A mostly helical surface crowded with arginines poses an awkward chemical problem. Each arginine offers a positive charge, hydrogen-bond donors and a long stem to pack against, and a binder has to engage it well enough to make up for the water it displaces. Such was the site on this DUF2314 domain-containing protein from Hymenobacter, paired here with a 90-residue minibinder. All structures and mutational effects were computed from models of the complex, not measured.

Target sequence: MRYCLCLLLAAFLATPVLGQQPVPASIAALVGQLEQNADEKLPEAPLKEARRTFAQTRQRYSRGLPPGSQLYLTAQILNEAAVPEPVVVRVASWEAGRVVGHIVRLHSDGTSVAAAPAEFEEAAVLDWALLRPNGSEEGNHLGKFLELEERLAALSDH

Starting binder sequence: MYKLNYKGEIYELDEDYVKKEDDEAYIYFENKDETLAISAFYVDGELDVAIDSLDPDGPMTKEEEKEYLEGITEENIEKIIEILKELELI

Modelled complex:
């Protein structure tokens, strides 16, 4: 009786955690920076680097990513006002130049919002980020560049 | 320095983007103006060549891609394979 109750409590406590998909810190930071700079033109240098590395990433996805890997794409998608807006999308499928996934958005407190579906052509892609199960990240050229610019701006006030 | 002559323009290999994993190899060439790239993916004894725009506003159209790919000559393919062998990637 006691052992059965403890097992049931442990199982129930674990299930709420399994029902949420945490947003990686680097992705949350990128989403926040894109929202803060929504009216600004994106820097060309990191987008050009993303272009240089895009074919390799496309090929790796088409061949199958290791289990537990997550691919995020930053893409230009028309918003409710029919204006192009850069959004971060967690990829569900990418076939024949067509991407399907879910838009990453955050509440003002930094927690994730219920994911909205997105579908777009790969021509709309601006950048990519591959996160591995071991916590390593490849790409995210835009996010890394914006973080560096933010740090340099803080230093230049000295 | 490894080079590829595509339509009379020199494309230079960039070793920063060369990759070798198990049975796959990848090499990357970029023109001097940094506007176009030619990459080659070798897997299972087959070579796949891609041409991409380096324009930050996105990739070329399917029609443009087809036209650029049609410009890849047998001499280009032979050179790519030679470079892959010289780099010991295949």
């Amino acid at each position: 009786m006691r052992y059965c109750l403890c097992l049931l409590l442990a199982a129930f406590l674990a299930t709420p955690v399994l029902g949420q998909q945490p947003v990686p810190a680097s992705i949350a930071a990128l989403v926040g920076q894109l929202e803060q700079n929504a009216d600004e033109k994106l820097p060309e240098a990191p987008l050009k680097e993303a272009r240089r590395t895009f074919a390799q990433t496309r090929q790796r996805y088409s061949r199958g990513l290791p289990p537990g890997s997550q691919l995020y794409l930053t893409a230009q998608i028309l918003n409710e006002a029919a204006v192009p807006e850069p959004v971060v999308v967690r990829v569900a499928s990418w076939e024949a130049g067509r991407v399907v996934g879910h838009i990453v958005r955050l509440h003002s407190d930094g927690t994730s919002v219920a994911a909205a579906p997105a579908e777009f052509e790969e021509a709309a892609v601006l950048d990519w980020a591959l996160l591995r199960p071991n916590g390593s990240e490849e790409g995210n050229h835009l996010g890394k560049f914006l973080e560096l610019e933010e740090r340099l701006a803080a230093l230049s006030d000295h | 320095m490894y080079k590829l002559n595509y339509k009379g323009e020199i494309y230079e290999l960039d070793e920063d983007y060369v990759k070798k994993e198990d049975d796959e190899a990848y090499i990357y060439f970029e023109n001097k103006d940094e506007t176009l790239a030619i990459s080659a993916f070798y897997v299972d004894g087959e070579l796949d060549v891609a041409i991409d725009s380096l324009d930050p506003d996105g990739p070329m159209t399917k029609e443009e891609e087809k036209e650029y790919l049609e410009g890849i000559t047998e001499e280009n393919i032979e050179k790519i394979i030679e470079i892959l062998k010289e780099l010991e990637l295949i």

Each candidate was built on the working design, the best one up to that point, and compared with it.

The first candidate carried Y28W, and predicted affinity decreased sharply. The binder's Tyr28, on strand 4, had packed against the target's Arg52, whereas the tryptophan version could not be placed on the target with confidence. The larger ring may have been hard to accommodate, but no reliable contacts were available to check that.

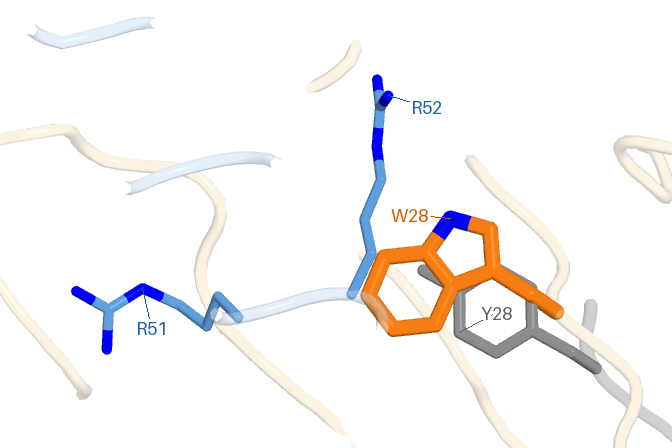
Y28W near the target's Arg51 and Arg52, with the old side chain gray, the new one orange and target residues blue. Throughout, dashed lines are the polar contacts of just the one model drawn; some don't hold up in repeat predictions, and the text doesn't count them.

Combining Y17R and Y26T also caused a large decrease in predicted affinity. The binder's Tyr17, in a loop, had hydrogen-bonded to the target's Glu49 and lain against Glu49, Arg52 and Thr53, while Tyr26 on strand 4 had rested on the target's Gln56. The mutant had no dependable binding mode. Losing both rings while adding positive charge was a plausible cause, though the blame could not be divided.

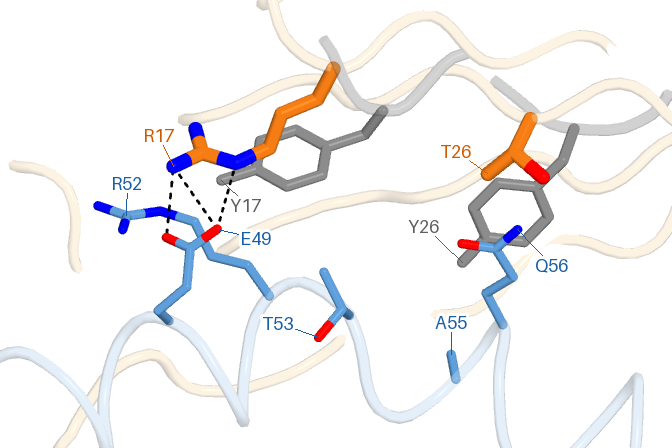
Y17R and Y26T with the target's Glu49, Arg52, Thr53, Ala55 and Gln56.

With Y28M and F41L, predicted affinity decreased. Methionine still packed on the target's Arg52. On strand 5, Phe41 had covered the target's Gln59 and Arg63, and leucine kept only Gln59. New salt bridges from the binder's Glu21 and Glu24 to the target's Arg60 did not rescue the pair, and this candidate alone could not show which mutation was costly.

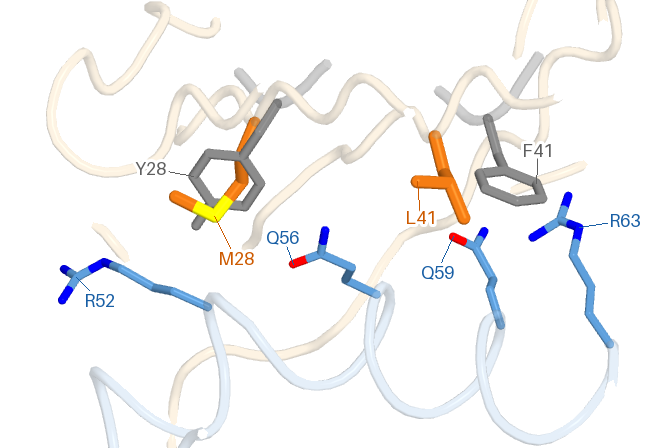
Y28M and F41L with the target's Arg52, Gln56, Gln59 and Arg63.

D55N left predicted affinity essentially unchanged. Aspartate and asparagine at this binder loop position both only grazed the target's Arg51, so the charge apparently mattered little. The starting sequence remained the working design.

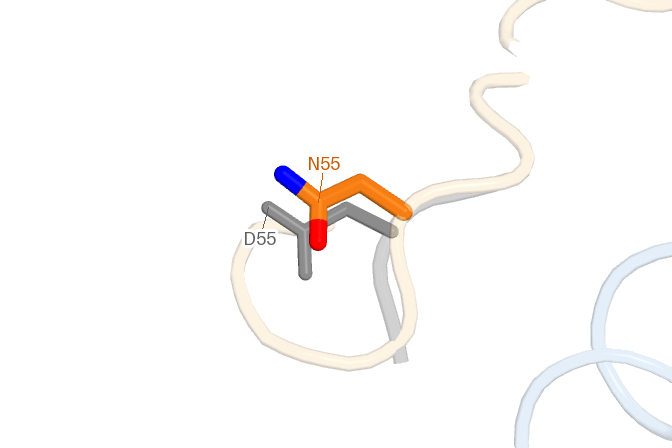
D55N, with no target residue near enough to be drawn.

Predicted affinity increased with L36I, which entered the working design. Neither side chain at this strand 5 position made a lasting contact with the target, although the binder's Pro56 gained packing against the target's Lys48. Isoleucine branches at its beta carbon and generally suits strands, so it may have steadied the sheet. The contacts themselves offered little explanation.

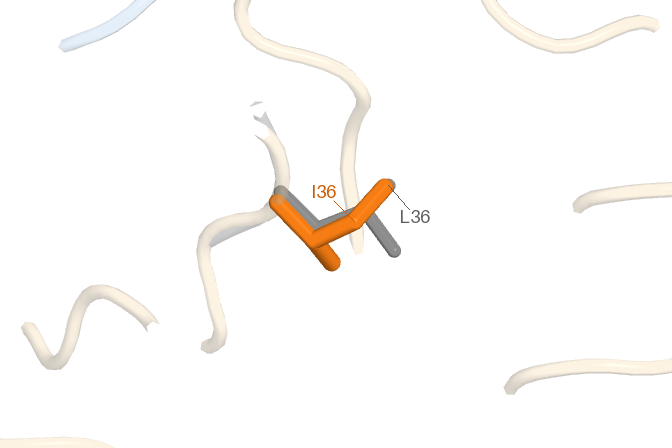
L36I, with no target residue within drawing range.

D52N increased predicted affinity and was carried forward. In the working design, the binder's Asp52 on strand 6 had formed a salt bridge with the target's Arg51; asparagine instead hydrogen-bonded to that residue's backbone. An amide can donate a hydrogen bond and costs less to remove from water than a carboxylate, which may have suited a spot so close to the target's main chain. Elsewhere, the binder's Lys62 gained a hydrogen bond to the backbone of the target's Ala96, and the Pro56 contact with Lys48 disappeared.

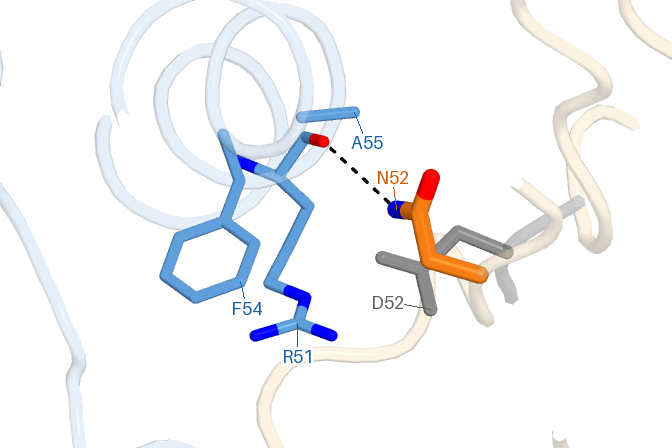
D52N beside the target's Arg51, Phe54 and Ala55.

Y28I brought a steep decrease in predicted affinity. Isoleucine still packed on the target's Arg52, as the binder's Glu30 now did too, while Lys62 lost its bond to the target's Ala96. Mere contact with Arg52 seemed insufficient. Taken with the tryptophan and methionine candidates, this suggested a need for a flat ring of about tyrosine's size, possibly with its hydroxyl.

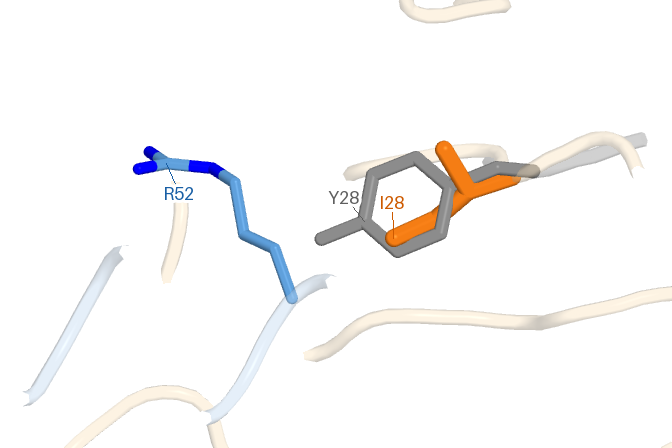
Y28I beside the target's Arg52.

For A37V, predicted affinity decreased greatly. The binder's Ala37 on strand 5 had made no stable target contact, and valine just brushed the target's Arg52. However, that arginine lost both its packing with the binder's Tyr28 and its salt bridge with Glu34. The added bulk probably nudged Arg52 away from these partners, and gains elsewhere, including packing by Glu30, did not compensate.

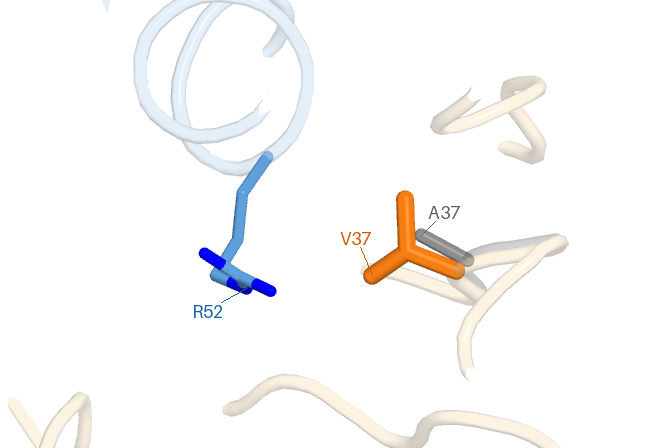
A37V beside the target's Arg52.

A large decrease in predicted affinity followed E30N. The binder's Glu30 on strand 4 had made a salt bridge with the target's Arg52, and with asparagine there the modelled complex became too uncertain to interpret. The replacement was both shorter and neutral, so reach, charge or both could have mattered.

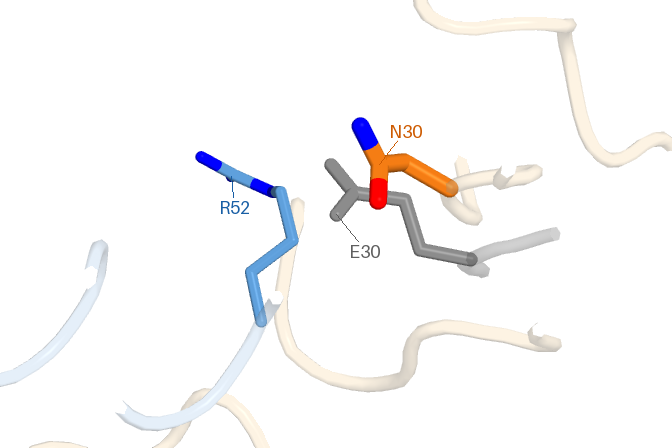
E30N beside the target's Arg52.

S39T and E70K together increased predicted affinity, and both joined the working design. On strand 5, Ser39 had scarcely reached the target's Ala55, whereas threonine packed against it, presumably through its extra methyl group. Position 70 on the binder's helix 1 had no persistent target contact as glutamate or lysine. The binder's Tyr17 also gained a backbone hydrogen bond with the target's Gln56, while Lys62 lost its bond to Ala96 and sat near the target's Arg58. Threonine offered the more visible explanation, but neither mutation was tested alone.

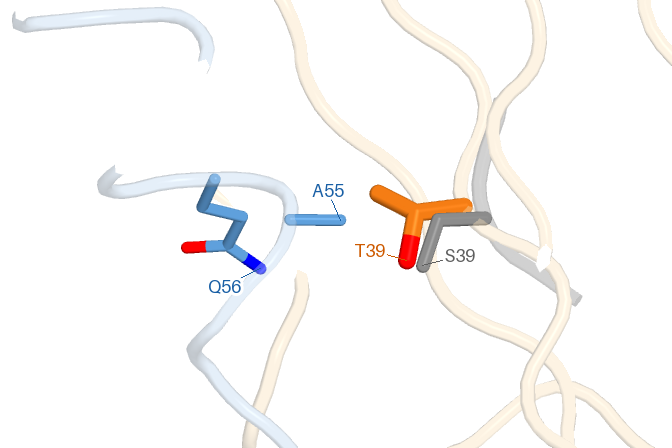
S39T with the target's Ala55 and Gln56.

When I36L was paired with E65Q, predicted affinity decreased. Position 36 again made no sustained target contact. Glu65 on the binder's helix 1 had formed a salt bridge with the target's Arg58 while lying near the like-charged Glu122, and glutamine hardly touched either. Giving up that bridge may have hurt, but undoing the earlier isoleucine gain could also have accounted for the result.

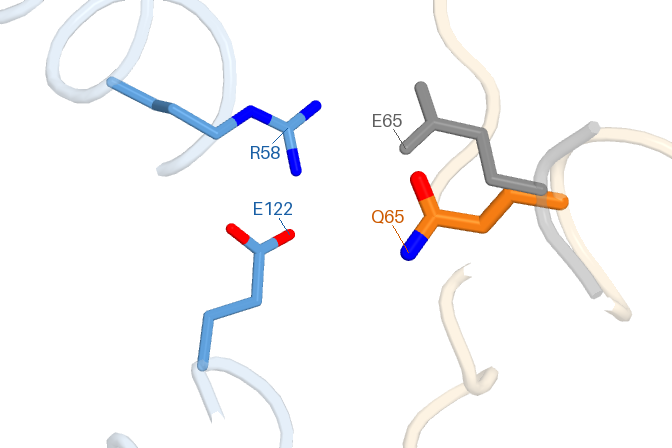
E65Q with the target's Arg58 and Glu122.

F41G with M60W produced no clear change in predicted affinity, and neither was kept. The binder's Phe41 had by now been packing on the target's Ala55, Gln56 and Gln59; glycine retained only a faint contact with Gln59. In a binder loop, Met60 had skimmed the target's Ala123, and tryptophan skimmed both Ala123 and Arg51. New packing by the binder's Lys19 and Thr39 on Gln56 may have helped make up for the missing ring.

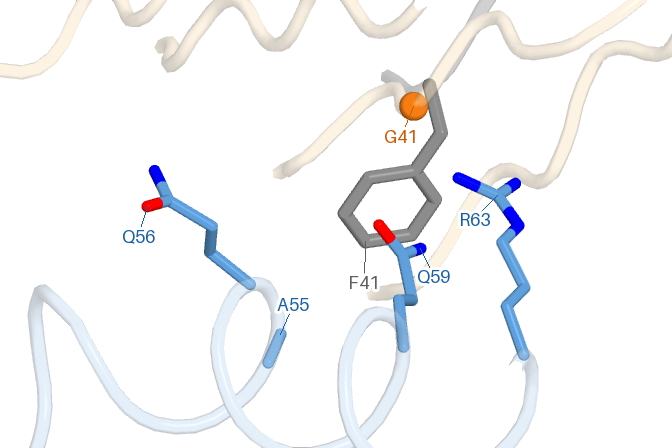
F41G with the target's Ala55, Gln56, Gln59 and Arg63.

K62E decreased predicted affinity by a wide margin. Lys62 on the binder's helix 1 had packed on the target's Gly97 near the positive Arg58, so a charge reversal might have looked attractive. Glutamate did pack on Arg58 and made a backbone hydrogen bond with the target's Glu122. But the binder shifted, and its Tyr17 lost the hydrogen bonds to the target's Glu49 and Gln56 along with its packing on Thr53. Those distant losses probably outweighed the local gains.

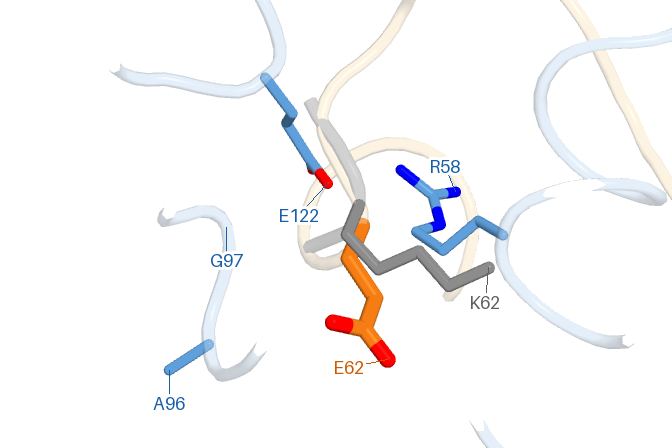
K62E with the target's Arg58, Ala96, Gly97 and Glu122, the old binder overlaid on the new pose.

With F41L alone, predicted affinity held about level, and the working design kept phenylalanine. Leucine gave up the target's Ala55 and Gln56, retained Gln59 and picked up Arg63, while the binder's Asp48 gained a backbone hydrogen bond with Gln59. Like the glycine candidate, this suggested that the ring was dispensable. It also pointed to Y28M as the likelier cause of the earlier paired loss, although the surrounding sequence had since changed.

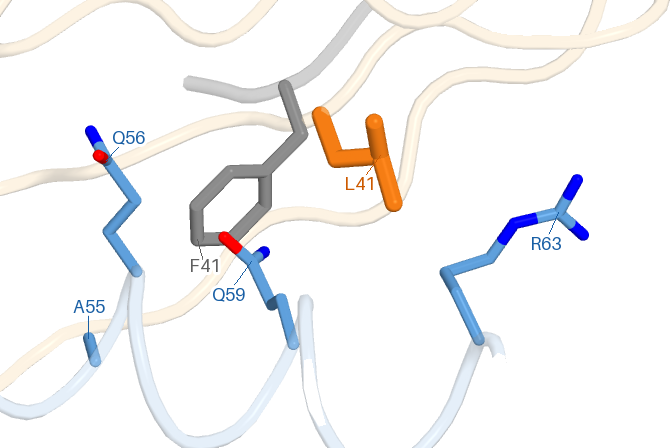
F41L with the target's Ala55, Gln56, Gln59 and Arg63.

Predicted affinity decreased heavily with Y26K. The binder's Tyr26 had spread across the target's Gln56, Gln59 and Arg60. Lysine reached the target's Glu138 for a salt bridge, but lost that packing and put positive charge next to Arg60. The binder moved, and Tyr17 shed the same contacts as it had with K62E. The broad ring seemed to help hold the binder in register, a reading consistent with the earlier candidate containing Y26T.

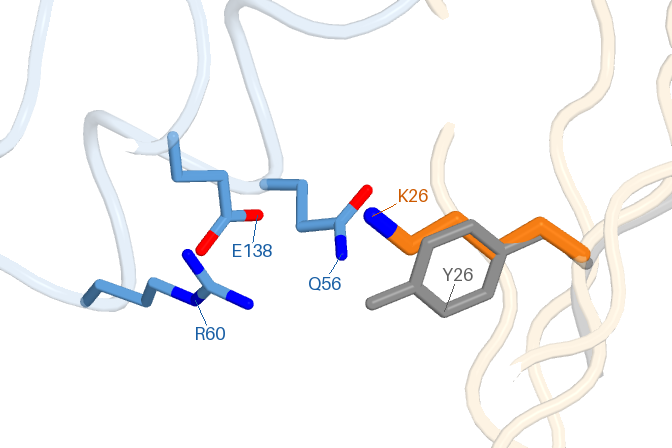
Y26K with the target's Gln56, Arg60 and Glu138, the old binder superimposed on the new pose.

The reversion N52D decreased predicted affinity. The binder's Asn52 gave up its hydrogen bond to the backbone of the target's Arg51, and aspartate restored the salt bridge. Even with added bridges from the binder's Glu21 and Lys62 to the target's Arg60 and Glu122, respectively, the charged version fared worse. The preference for the amide thus held in both directions.

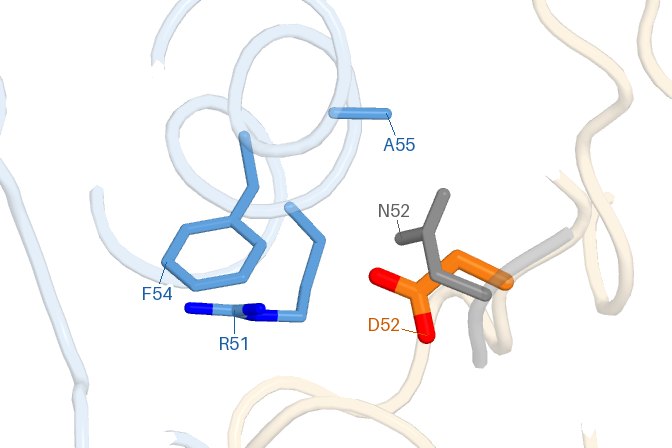
N52D beside the target's Arg51, Phe54 and Ala55.

The best design overall carried L36I, S39T, D52N and E70K. Its modelled interface was confident, and its predicted affinity was far above that of the start.

Final binder sequence: MYKLNYKGEIYELDEDYVKKEDDEAYIYFENKDETIAITAFYVDGELDVAINSLDPDGPMTKEEEKEYLKGITEENIEKIIEILKELELI

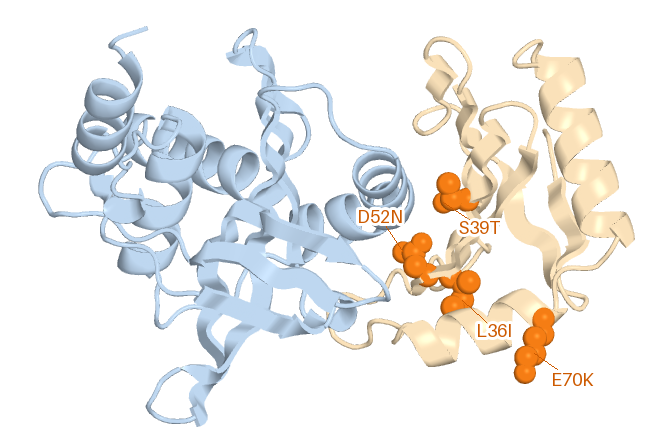
The final complex, with the target pale blue, the binder pale orange and side chains that differ from the start as orange spheres.

For this target, the predictions favored a close-fitting set of binder residues around the target's Arg52: tyrosine at 28, glutamate at 30 and a small alanine at 37. The binder's Glu34 added salt bridges to that arginine and Lys48, though it was never mutated. Tyrosine was also favored at 26, across the target's Gln56, Gln59 and Arg60. Tyr17 looked important too, since its contacts weakened in both shifted complexes, but it was never changed alone.

Elsewhere on the binder, the models preferred a neutral amide at 52 for the backbone of the target's Arg51, and isoleucine over leucine at 36. Threonine at 39 against the target's Ala55 and glutamate at 65 beside Arg58 had support only from paired mutations. Positions 41 and 55 appeared tolerant.

The predictions argued against crowding the target's Arg52, replacing the binder's strand 4 tyrosines, or adding acids simply because arginines were near. Aspartate at binder position 52 and glutamate at 62 both looked complementary to this positive surface, yet both lowered predicted affinity.